The target is proteasome activator complex subunit 1.

Target sequence: MATLRVQPEAQAKVDAFREDLRAKTESLLGNYFPKKISELDAFLKEPALNEVNLSNLKAPLDIPMPDPAKEKEKEERKKQQGKEDKDEKKKEDDEDKGPPCGPVNCNEKIVGLLQRLKPEIKDVIEKLNLVTTWLQLQIPRIEDGNNFGVAVQEKVFELMTSLHTKLEGFHTQISKYFLERGDAVAKAAKQPHVGDYRQLVHELDEAEYRDIRLMVMEIRNAYAVLYDIILKNFEKLKKPRGETKGMIY

Starting minibinder sequence: SRRRRRRRRRRRFRRRIAYFRRRLSGGGSDDDFLVVFFIFQEHSEDIEELLEYFEDLLRSISSGIARELFDYLSAFFSDDIRSDLNRLFRRFR

Computed backbone of the complex, before any changes:
Amino acid sequence: MATLRVQPEAQAKVDAFREDLRAKTESLLGNYFPKKISELDAFLKEPALNEVNLSNLKAPLDIPMPDPAKEKEKEERKKQQGKEDKDEKKKEDDEDKGPPCGPVNCNEKIVGLLQRLKPEIKDVIEKLNLVTTWLQLQIPRIEDGNNFGVAVQEKVFELMTSLHTKLEGFHTQISKYFLERGDAVAKAAKQPHVGDYRQLVHELDEAEYRDIRLMVMEIRNAYAVLYDIILKNFEKLKKPRGETKGMIY
Amino acid sequence: SRRRRRRRRRRRFRRRIAYFRRRLSGGGSDDDFLVVFFIFQEHSEDIEELLEYFEDLLRSISSGIARELFDYLSAFFSDDIRSDLNRLFRRFR
């Protein structure tokens, strides 16, 4: 029956790391979490997140409409020329696709809001990771009995893991917005007579605007939930078995 | 009752390690490795359990990260344990 032995410096490193995490977790509870809850509450009240006239969110879509006379002229030229041309002819995308479309920019109002949101996503995930790591270092060995406090620790850990997954998903949601908007702009440029594709770009911007506000609210709620659960359970999370009955050695 | 406790420890080990799986796949920090060491230490009562948990972890992460993690973790254990860990790691490359 071999007994596990660790190097003395390994135990010292774990103990120092645990103490460092404890101190940082207490600082987050006392200062950072209440500050961020208040800041994000203020952000949620700003006019930038409370636009009542959604038409103010519309971005310019500088997509030229084809001139019907020029399109008819090109179509007649193409009929005469295309019947004698080979398949190996050079690609004439500009001539065949109508007027050239210059750059179509992102929605600057949405991008501006995303620039403010992304640091908040990063920050809440970093603080969640720190607190979750601290909790991990408090969970003791499995024993027979006296496990109620350990069950509390594991339930809190499950909650933190669930929050982490939701918050990490915000990065994917942001990437998806740009993908979908880019696709919609490309469709609007390719078929400029179809107004639905132009409207789709605006609908995507309006949906993202609403989603940005929801994400800010969810981040504030994540700080509030972390604050409440950890504060109310702090002593049990630190000492899940409290006073050990009958333990002398 | 020993077999039942060993099963519970292994199940809890797997749950706690799953949290770090993605971070370890993208490259771990020394802090991540230290947490993994703590989890191994707290869930292993003997070297047989330690080797089982090491085997579970090695199957779940990339070979490059496995080498870094192995080097980090093995340095924290005594020489006899490190010898057994070296034999296990050679089996998994």

All structures here are modeled, and every effect on binding is a prediction drawn from them, not a measurement.

The first variant, I39V, shortens a side chain in the binder's second helix, where Ile39 only grazes target Gln136. Predicted binding is weaker, and the starting design remains the current lead. Valine grazes the same residue, but binder Arg16 loses its packing and one hydrogen bond with Gln136, and binder Ser78 stops resting on target Arg5. The extra carbon of isoleucine may help seat its neighbors.

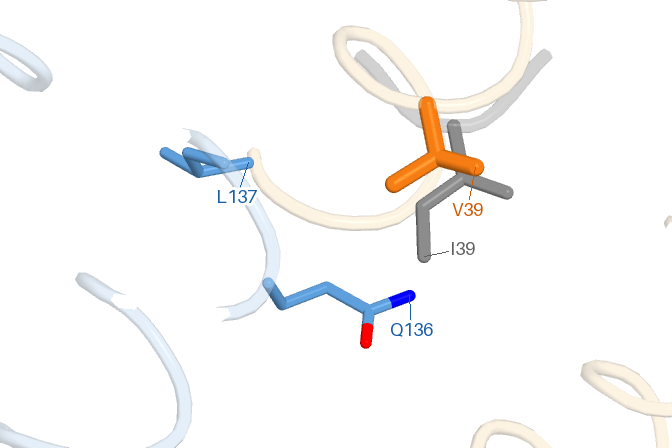
I39V beside target Gln136 and Leu137, with the old side chain gray, the new one orange and target residues blue. The close-ups each come from a single predicted structure, whose polar contacts are dashed; only those that persist from model to model count as bonds in the text.

R23K/F77L alters binder Arg23, which skims target Asn129 and Thr133, and the binder loop residue Phe77, which lies against target Val6. By the model, this variant is less likely to bind. Lys23 behaves much like arginine, while Leu77 shifts to target Leu4, and binder Ser78 loses its backbone pairing with target Arg5. The disturbed loop is the likelier cause, though the two replacements are not separated.

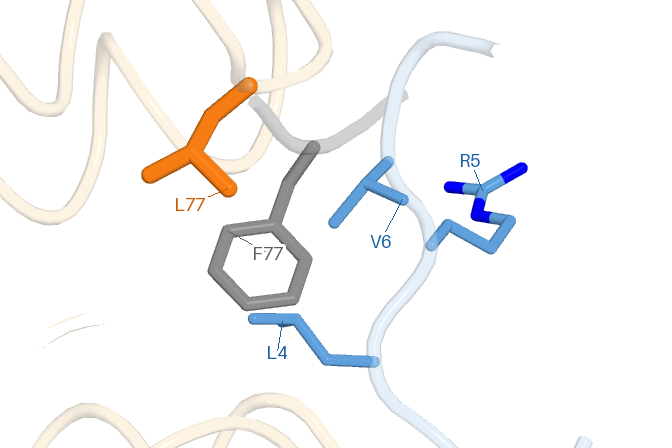
F77L with target Leu4, Arg5 and Val6.

F77M exchanges the same ring, seated on target Val6, for a flexible thioether chain. Predicted binding is far weaker. The model cannot place this binder with confidence, so there are no reliable contacts to explain the loss. Hydrophobic character alone seems insufficient at this position.

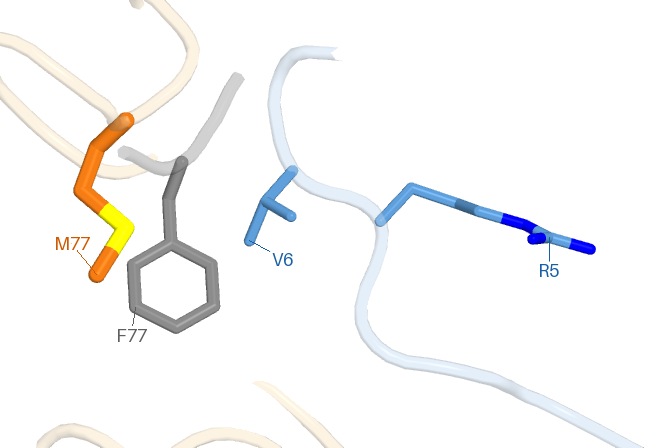
F77M near target Arg5 and Val6.

R12I removes an arginine from the binder's first helix that hydrogen-bonds to the backbone of target Pro140, lies against Ile142 and forms a salt bridge with Glu154. Predicted binding is essentially unchanged, and the replacement is not kept. Isoleucine gives up both polar interactions but still packs against target Ile142 and Glu154. This suggests that covering the surface supplies much of the position's value, since polar bonds must repay the cost of shedding water.

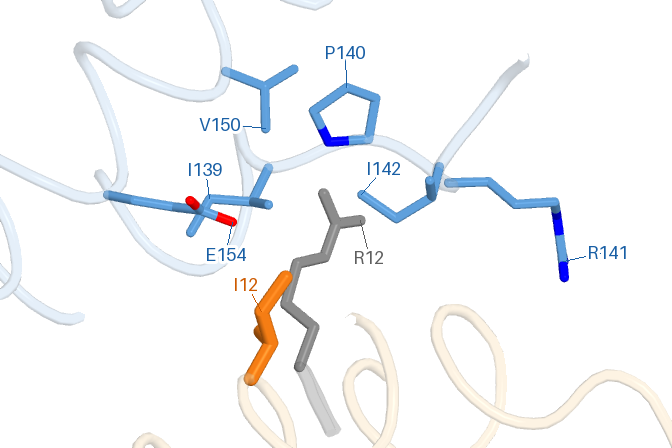
R12I among target Pro140, Ile142 and Glu154.

F77S puts a small polar residue in place of the binder ring that covers target Val6. The model finds binding less likely. Serine makes only glancing contact with target Leu4, Arg5 and Gln7, and elsewhere binder Arg8 loses its salt bridge to target Asp144. Taken with leucine and methionine, the result suggests that the loop depends on the bulk and rigid shape of phenylalanine.

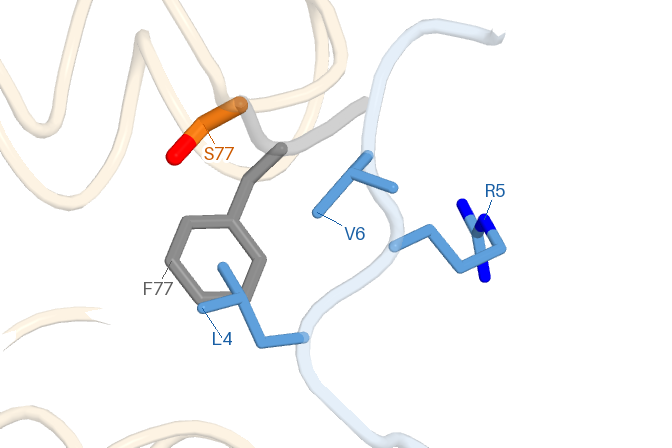
F77S alongside target Leu4, Arg5 and Val6.

In D31M/S44Q, longer side chains replace binder Asp31, which rests on target Phe17, and binder Ser44, a loop residue that brushes target Leu4. Predicted binding is weaker. No dependable arrangement of the complex emerges, so the cause is uncertain and cannot be assigned to either replacement.

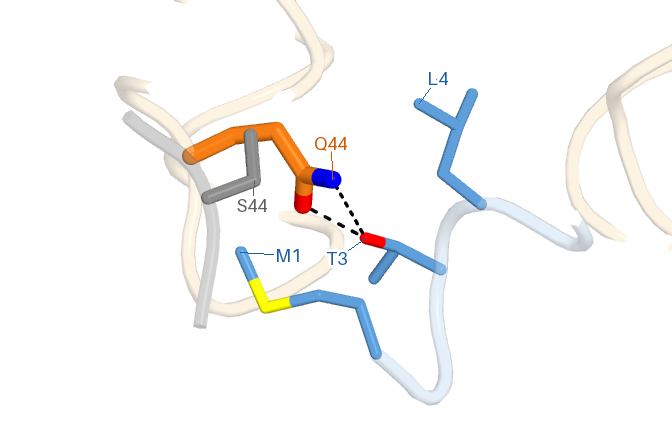
S44Q near target Met1, Thr3 and Leu4.

Y19W enlarges an aromatic residue in the binder's first helix, where Tyr19 hydrogen-bonds to target Asn129 and lies against Thr132 and Phe157. Predicted binding is stronger, and this variant becomes the current lead. Trp19 loses the hydrogen bond but packs against all three target residues and reaches Thr161 and His164 as well. The broader indole probably buries enough helical surface to outweigh the lost bond.

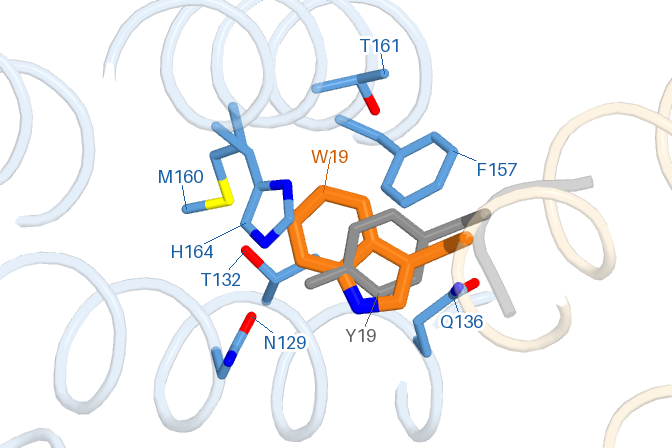
Y19W among target Asn129, Thr132, Phe157, Thr161 and His164.

With Trp19 in place, V35I adds a carbon to binder Val35, which sits in the second helix against target Phe17 and Leu137. The variant is less likely to bind, by the model. Isoleucine keeps target Phe17 but trades Leu137 for Thr133, and the salt bridge from binder Arg8 to target Asp144 disappears. Valine may already fill this space, so that added bulk displaces the helix.

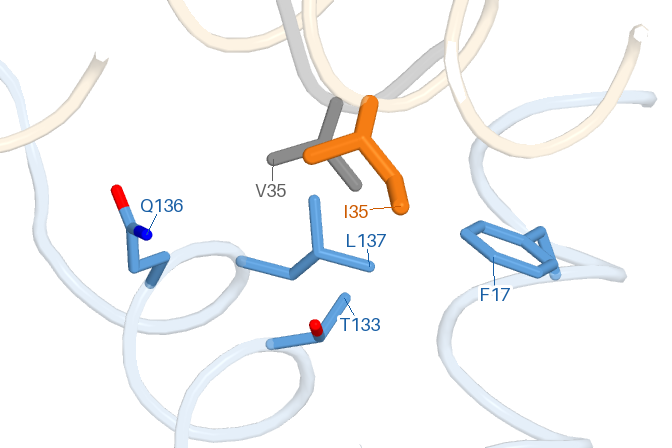
V35I with target Phe17, Thr133 and Leu137.

R23A/F37L trims binder Arg23, at the edge of target Asn129 and Thr133, and binder Phe37, which covers target Val6, Ala10 and Val14 from the second helix. Modeled binding weakens. Ala23 has no lasting contact, Leu37 scarcely reaches Ala10 and Val14, and binder Leu34 also loses Val14. Poorer filling of this hydrophobic patch is a plausible cause, although the alanine may contribute.

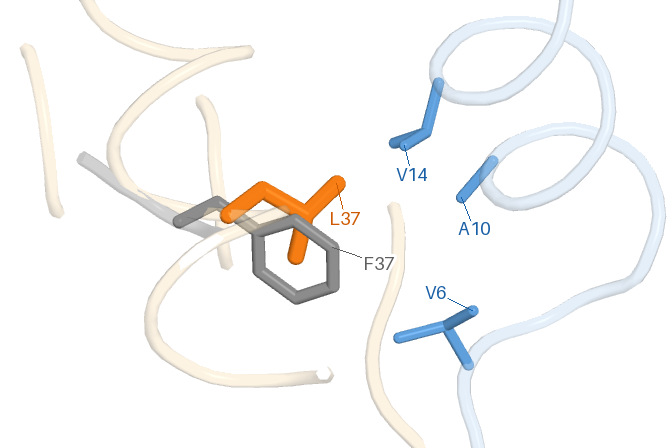
F37L facing target Val6, Ala10 and Val14.

R16Y replaces an arginine in the binder's first helix that makes several hydrogen bonds with target Gln136 and packs against both it and Ile139. The model rates this variant more likely to bind, and Tyr16 joins Trp19 in the current lead. The tyrosine lies against target Gln136 and Phe157 without those hydrogen bonds. Along the helix, binder Arg5 gains packing with target Ile142 and Glu143, and binder Arg8 bonds to the Glu143 backbone. A second ring beside target Phe157 may seat the helix better than the polar network does.

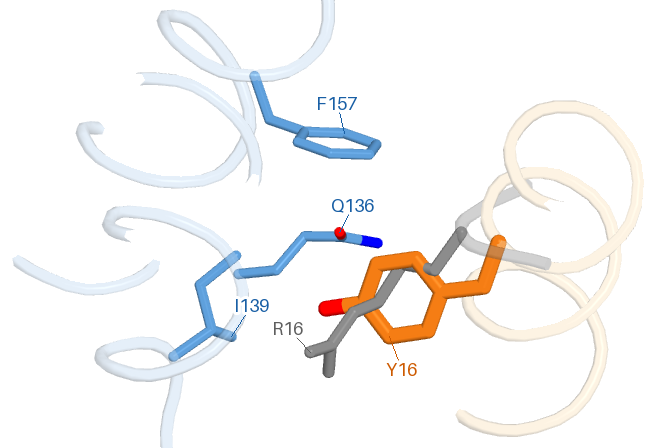
R16Y beside target Gln136, Ile139 and Phe157.

L34Y/F76M changes binder Leu34, which contacts target Val14 and Phe17, and binder Phe76, which reaches target Ala10 and Lys13 from the fourth helix and pairs its backbone with that of Gln7. Predicted binding is weaker than for the current lead. Tyr34 keeps Phe17 but exchanges Val14 for Lys13, while Met76 retains the backbone bond and Ala10 but loses Lys13. Tyrosine may fit poorly beside Val14, though its effect is not isolated.

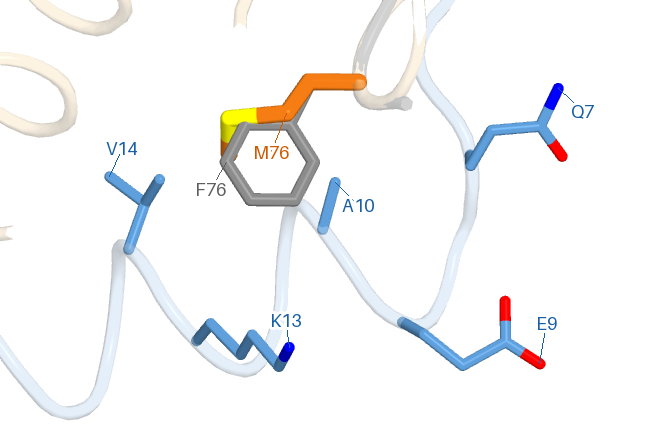
F76M with target Gln7, Ala10, Lys13 and Val14.

R9D reverses the charge of binder Arg9, which lies against target Ile142. By the model, binding becomes much less likely. Asp9 contacts target Arg141 instead, and binder Arg8 loses its bond to the backbone of target Glu143. Aspartate lacks the long aliphatic stem that can cover Ile142, and its charge probably suits a target loop bearing Glu143 and Asp144 poorly.

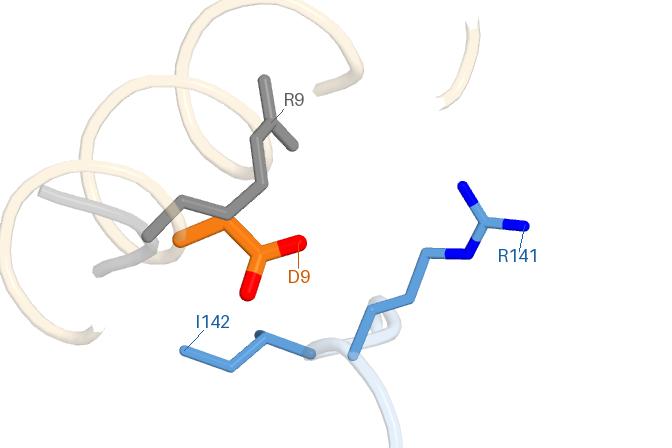
R9D near target Arg141 and Ile142.

F37I places a branched aliphatic residue where the binder's ring spans target Val6, Ala10 and Val14. The prediction is for weaker binding. Ile37 makes no sustained contact with the target, and binder Gln41 loses its hold on Val6, although binder Phe76 now touches it. Like leucine, isoleucine appears too short to reach across this patch.

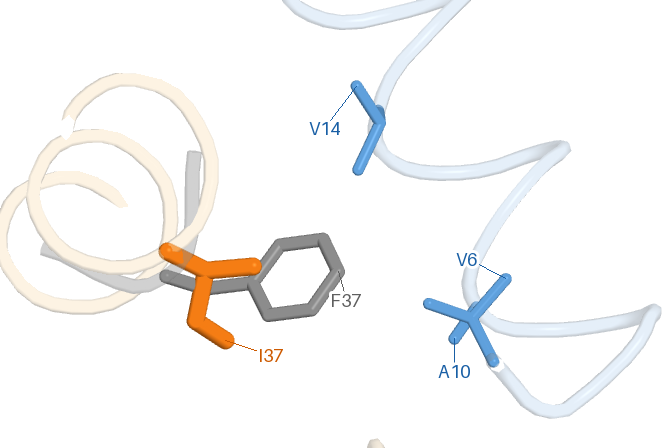
F37I opposite target Val6, Ala10 and Val14.

Y16W/Y72Q enlarges binder Tyr16, which rests on target Gln136 and Phe157, and replaces binder Tyr72, a fourth-helix residue that hardly meets target Lys13. Predicted binding stays about level, so the current lead stands. Trp16 keeps Phe157 and swaps Gln136 for Ile139, while Gln72 makes no persistent contact. Binder Arg9 gains a bond to the backbone of target Ile142 but approaches the like charge of Arg141. These gains and losses may cancel.

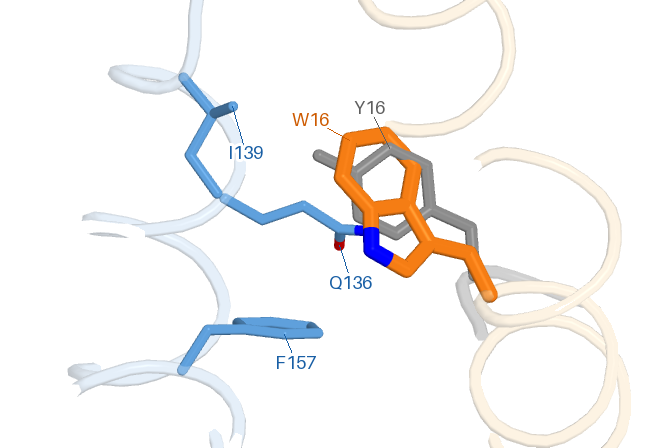
Y16W with target Gln136, Ile139 and Phe157.

S1N/Y16F alters binder Ser1, in slight contact with target Asp144, and removes the hydroxyl from the binder ring lying on target Gln136 and Phe157. Predicted binding is much weaker. Asn1 stays peripheral, whereas Phe16 loses Phe157 and only grazes Gln136, and binder Ile39 also slips off Gln136. The longer reach or polar group of tyrosine and tryptophan may help position the ring, but a contribution from Asn1 cannot be excluded.

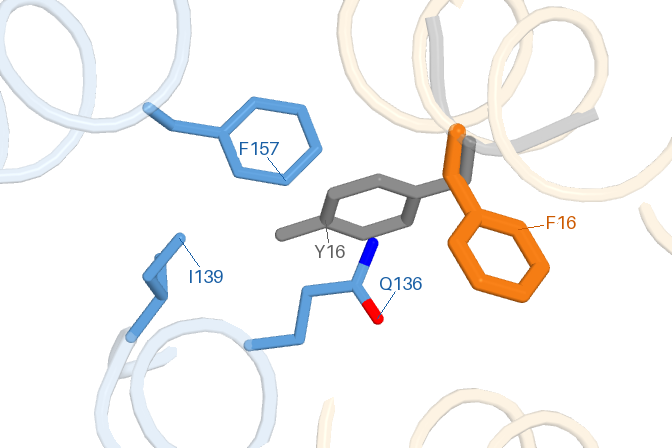
Y16F near target Gln136, Ile139 and Phe157.

Q41H/E42R changes neighbors at the end of the binder's second helix. Gln41 touches target Val6, while Glu42 lies against target Arg141 and hydrogen-bonds to it through its own backbone. The variant is more likely to bind, by the model, and both replacements enter the current lead. His41 keeps Val6, adds packing with target Leu4 and bonds to the Leu4 backbone. Arg42 retains the bond to Arg141 and adds others to the backbone of target Leu137 and Ile139. Together these gains seem to outweigh placing Arg42 near the positive charge of target Arg18, though neither replacement can be credited alone.

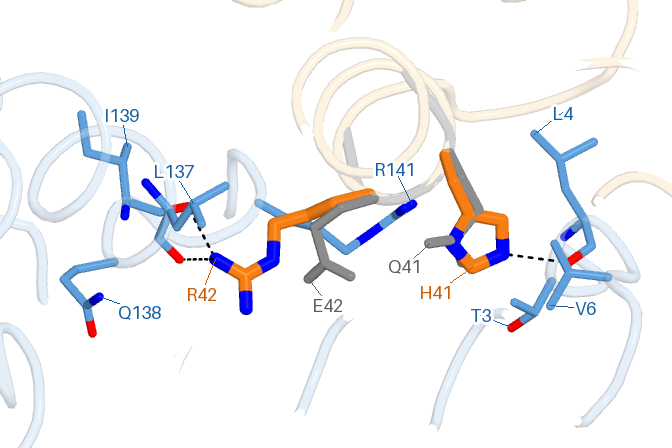
Q41H/E42R among target Leu4, Val6, Leu137, Ile139 and Arg141.

F76M/D80E replaces binder Phe76, which contacts target Gln7, Ala10 and Lys13, and lengthens binder Asp80, the fifth-helix salt-bridge partner of target Arg5. Predicted binding is about the same, and neither replacement is retained. Met76 preserves the packing and backbone bond of phenylalanine, while Glu80 only brushes Arg5. Binder Phe77 gains a backbone bond to target Gln7, but binder Tyr16 and Trp19 lose some of their packing partners. The contacts do not readily explain why these losses cost so little.

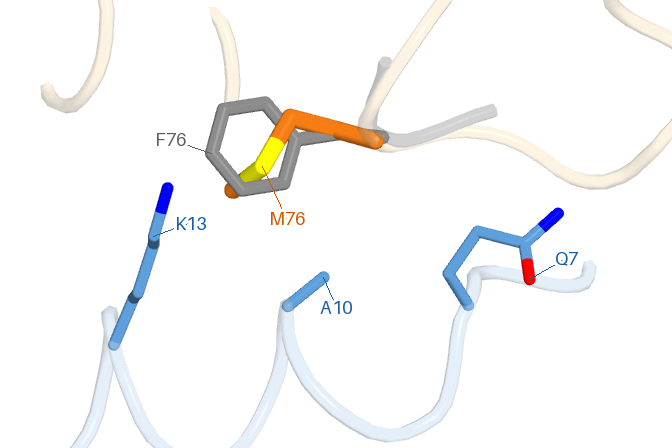
F76M beside target Gln7, Ala10 and Lys13.

The best design overall carries R16Y/Y19W/Q41H/E42R, and its predicted binding is far stronger than that of the starting design, with a confidently modeled interface.

Its sequence: SRRRRRRRRRRRFRRYIAWFRRRLSGGGSDDDFLVVFFIFHRHSEDIEELLEYFEDLLRSISSGIARELFDYLSAFFSDDIRSDLNRLFRRFR

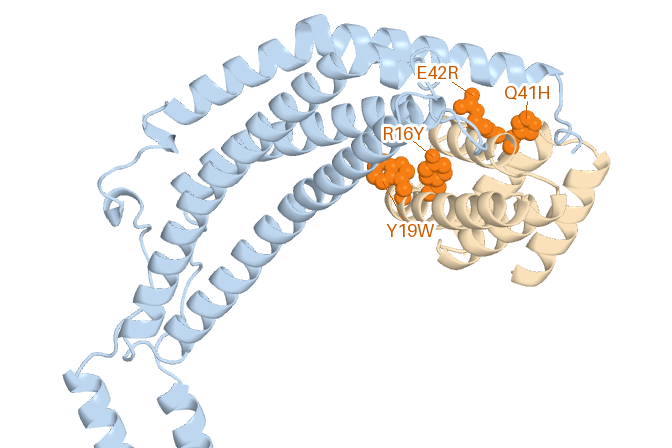
The whole final complex, with the target pale blue, the binder pale orange and the side chains of R16Y/Y19W/Q41H/E42R as orange spheres.

Against this target, the predictions favor large aromatic residues on the binder's first helix, gathered around target Phe157: tryptophan at position 19 and tyrosine at 16, where tryptophan also appears tolerable. Earlier in that helix, binder Arg5, Arg8 and Arg9 cover target Ile142 and complement the acidic residues beside it, while position 12 accepts either arginine or isoleucine.

On the second helix, the favored pattern is closely fitted hydrophobic packing, with binder Phe37 over target Val6, Ala10 and Val14, binder Leu34 and Val35 against target Phe17, and binder Ile39 against target Gln136. The binder pair His41 and Arg42 adds hydrogen bonds to the backbone of the target's loops. Binder Phe77 sits on target Val6, flanked by backbone pairings from binder positions 76 and 78.

The predictions disfavor aspartate at binder position 9, loss of the ring at 37 or 77, and even one carbon added at 35 or removed at 39. Phenylalanine at 16, tyrosine at 34 and the combination D31M/S44Q also look best avoided, although that evidence comes only from paired replacements.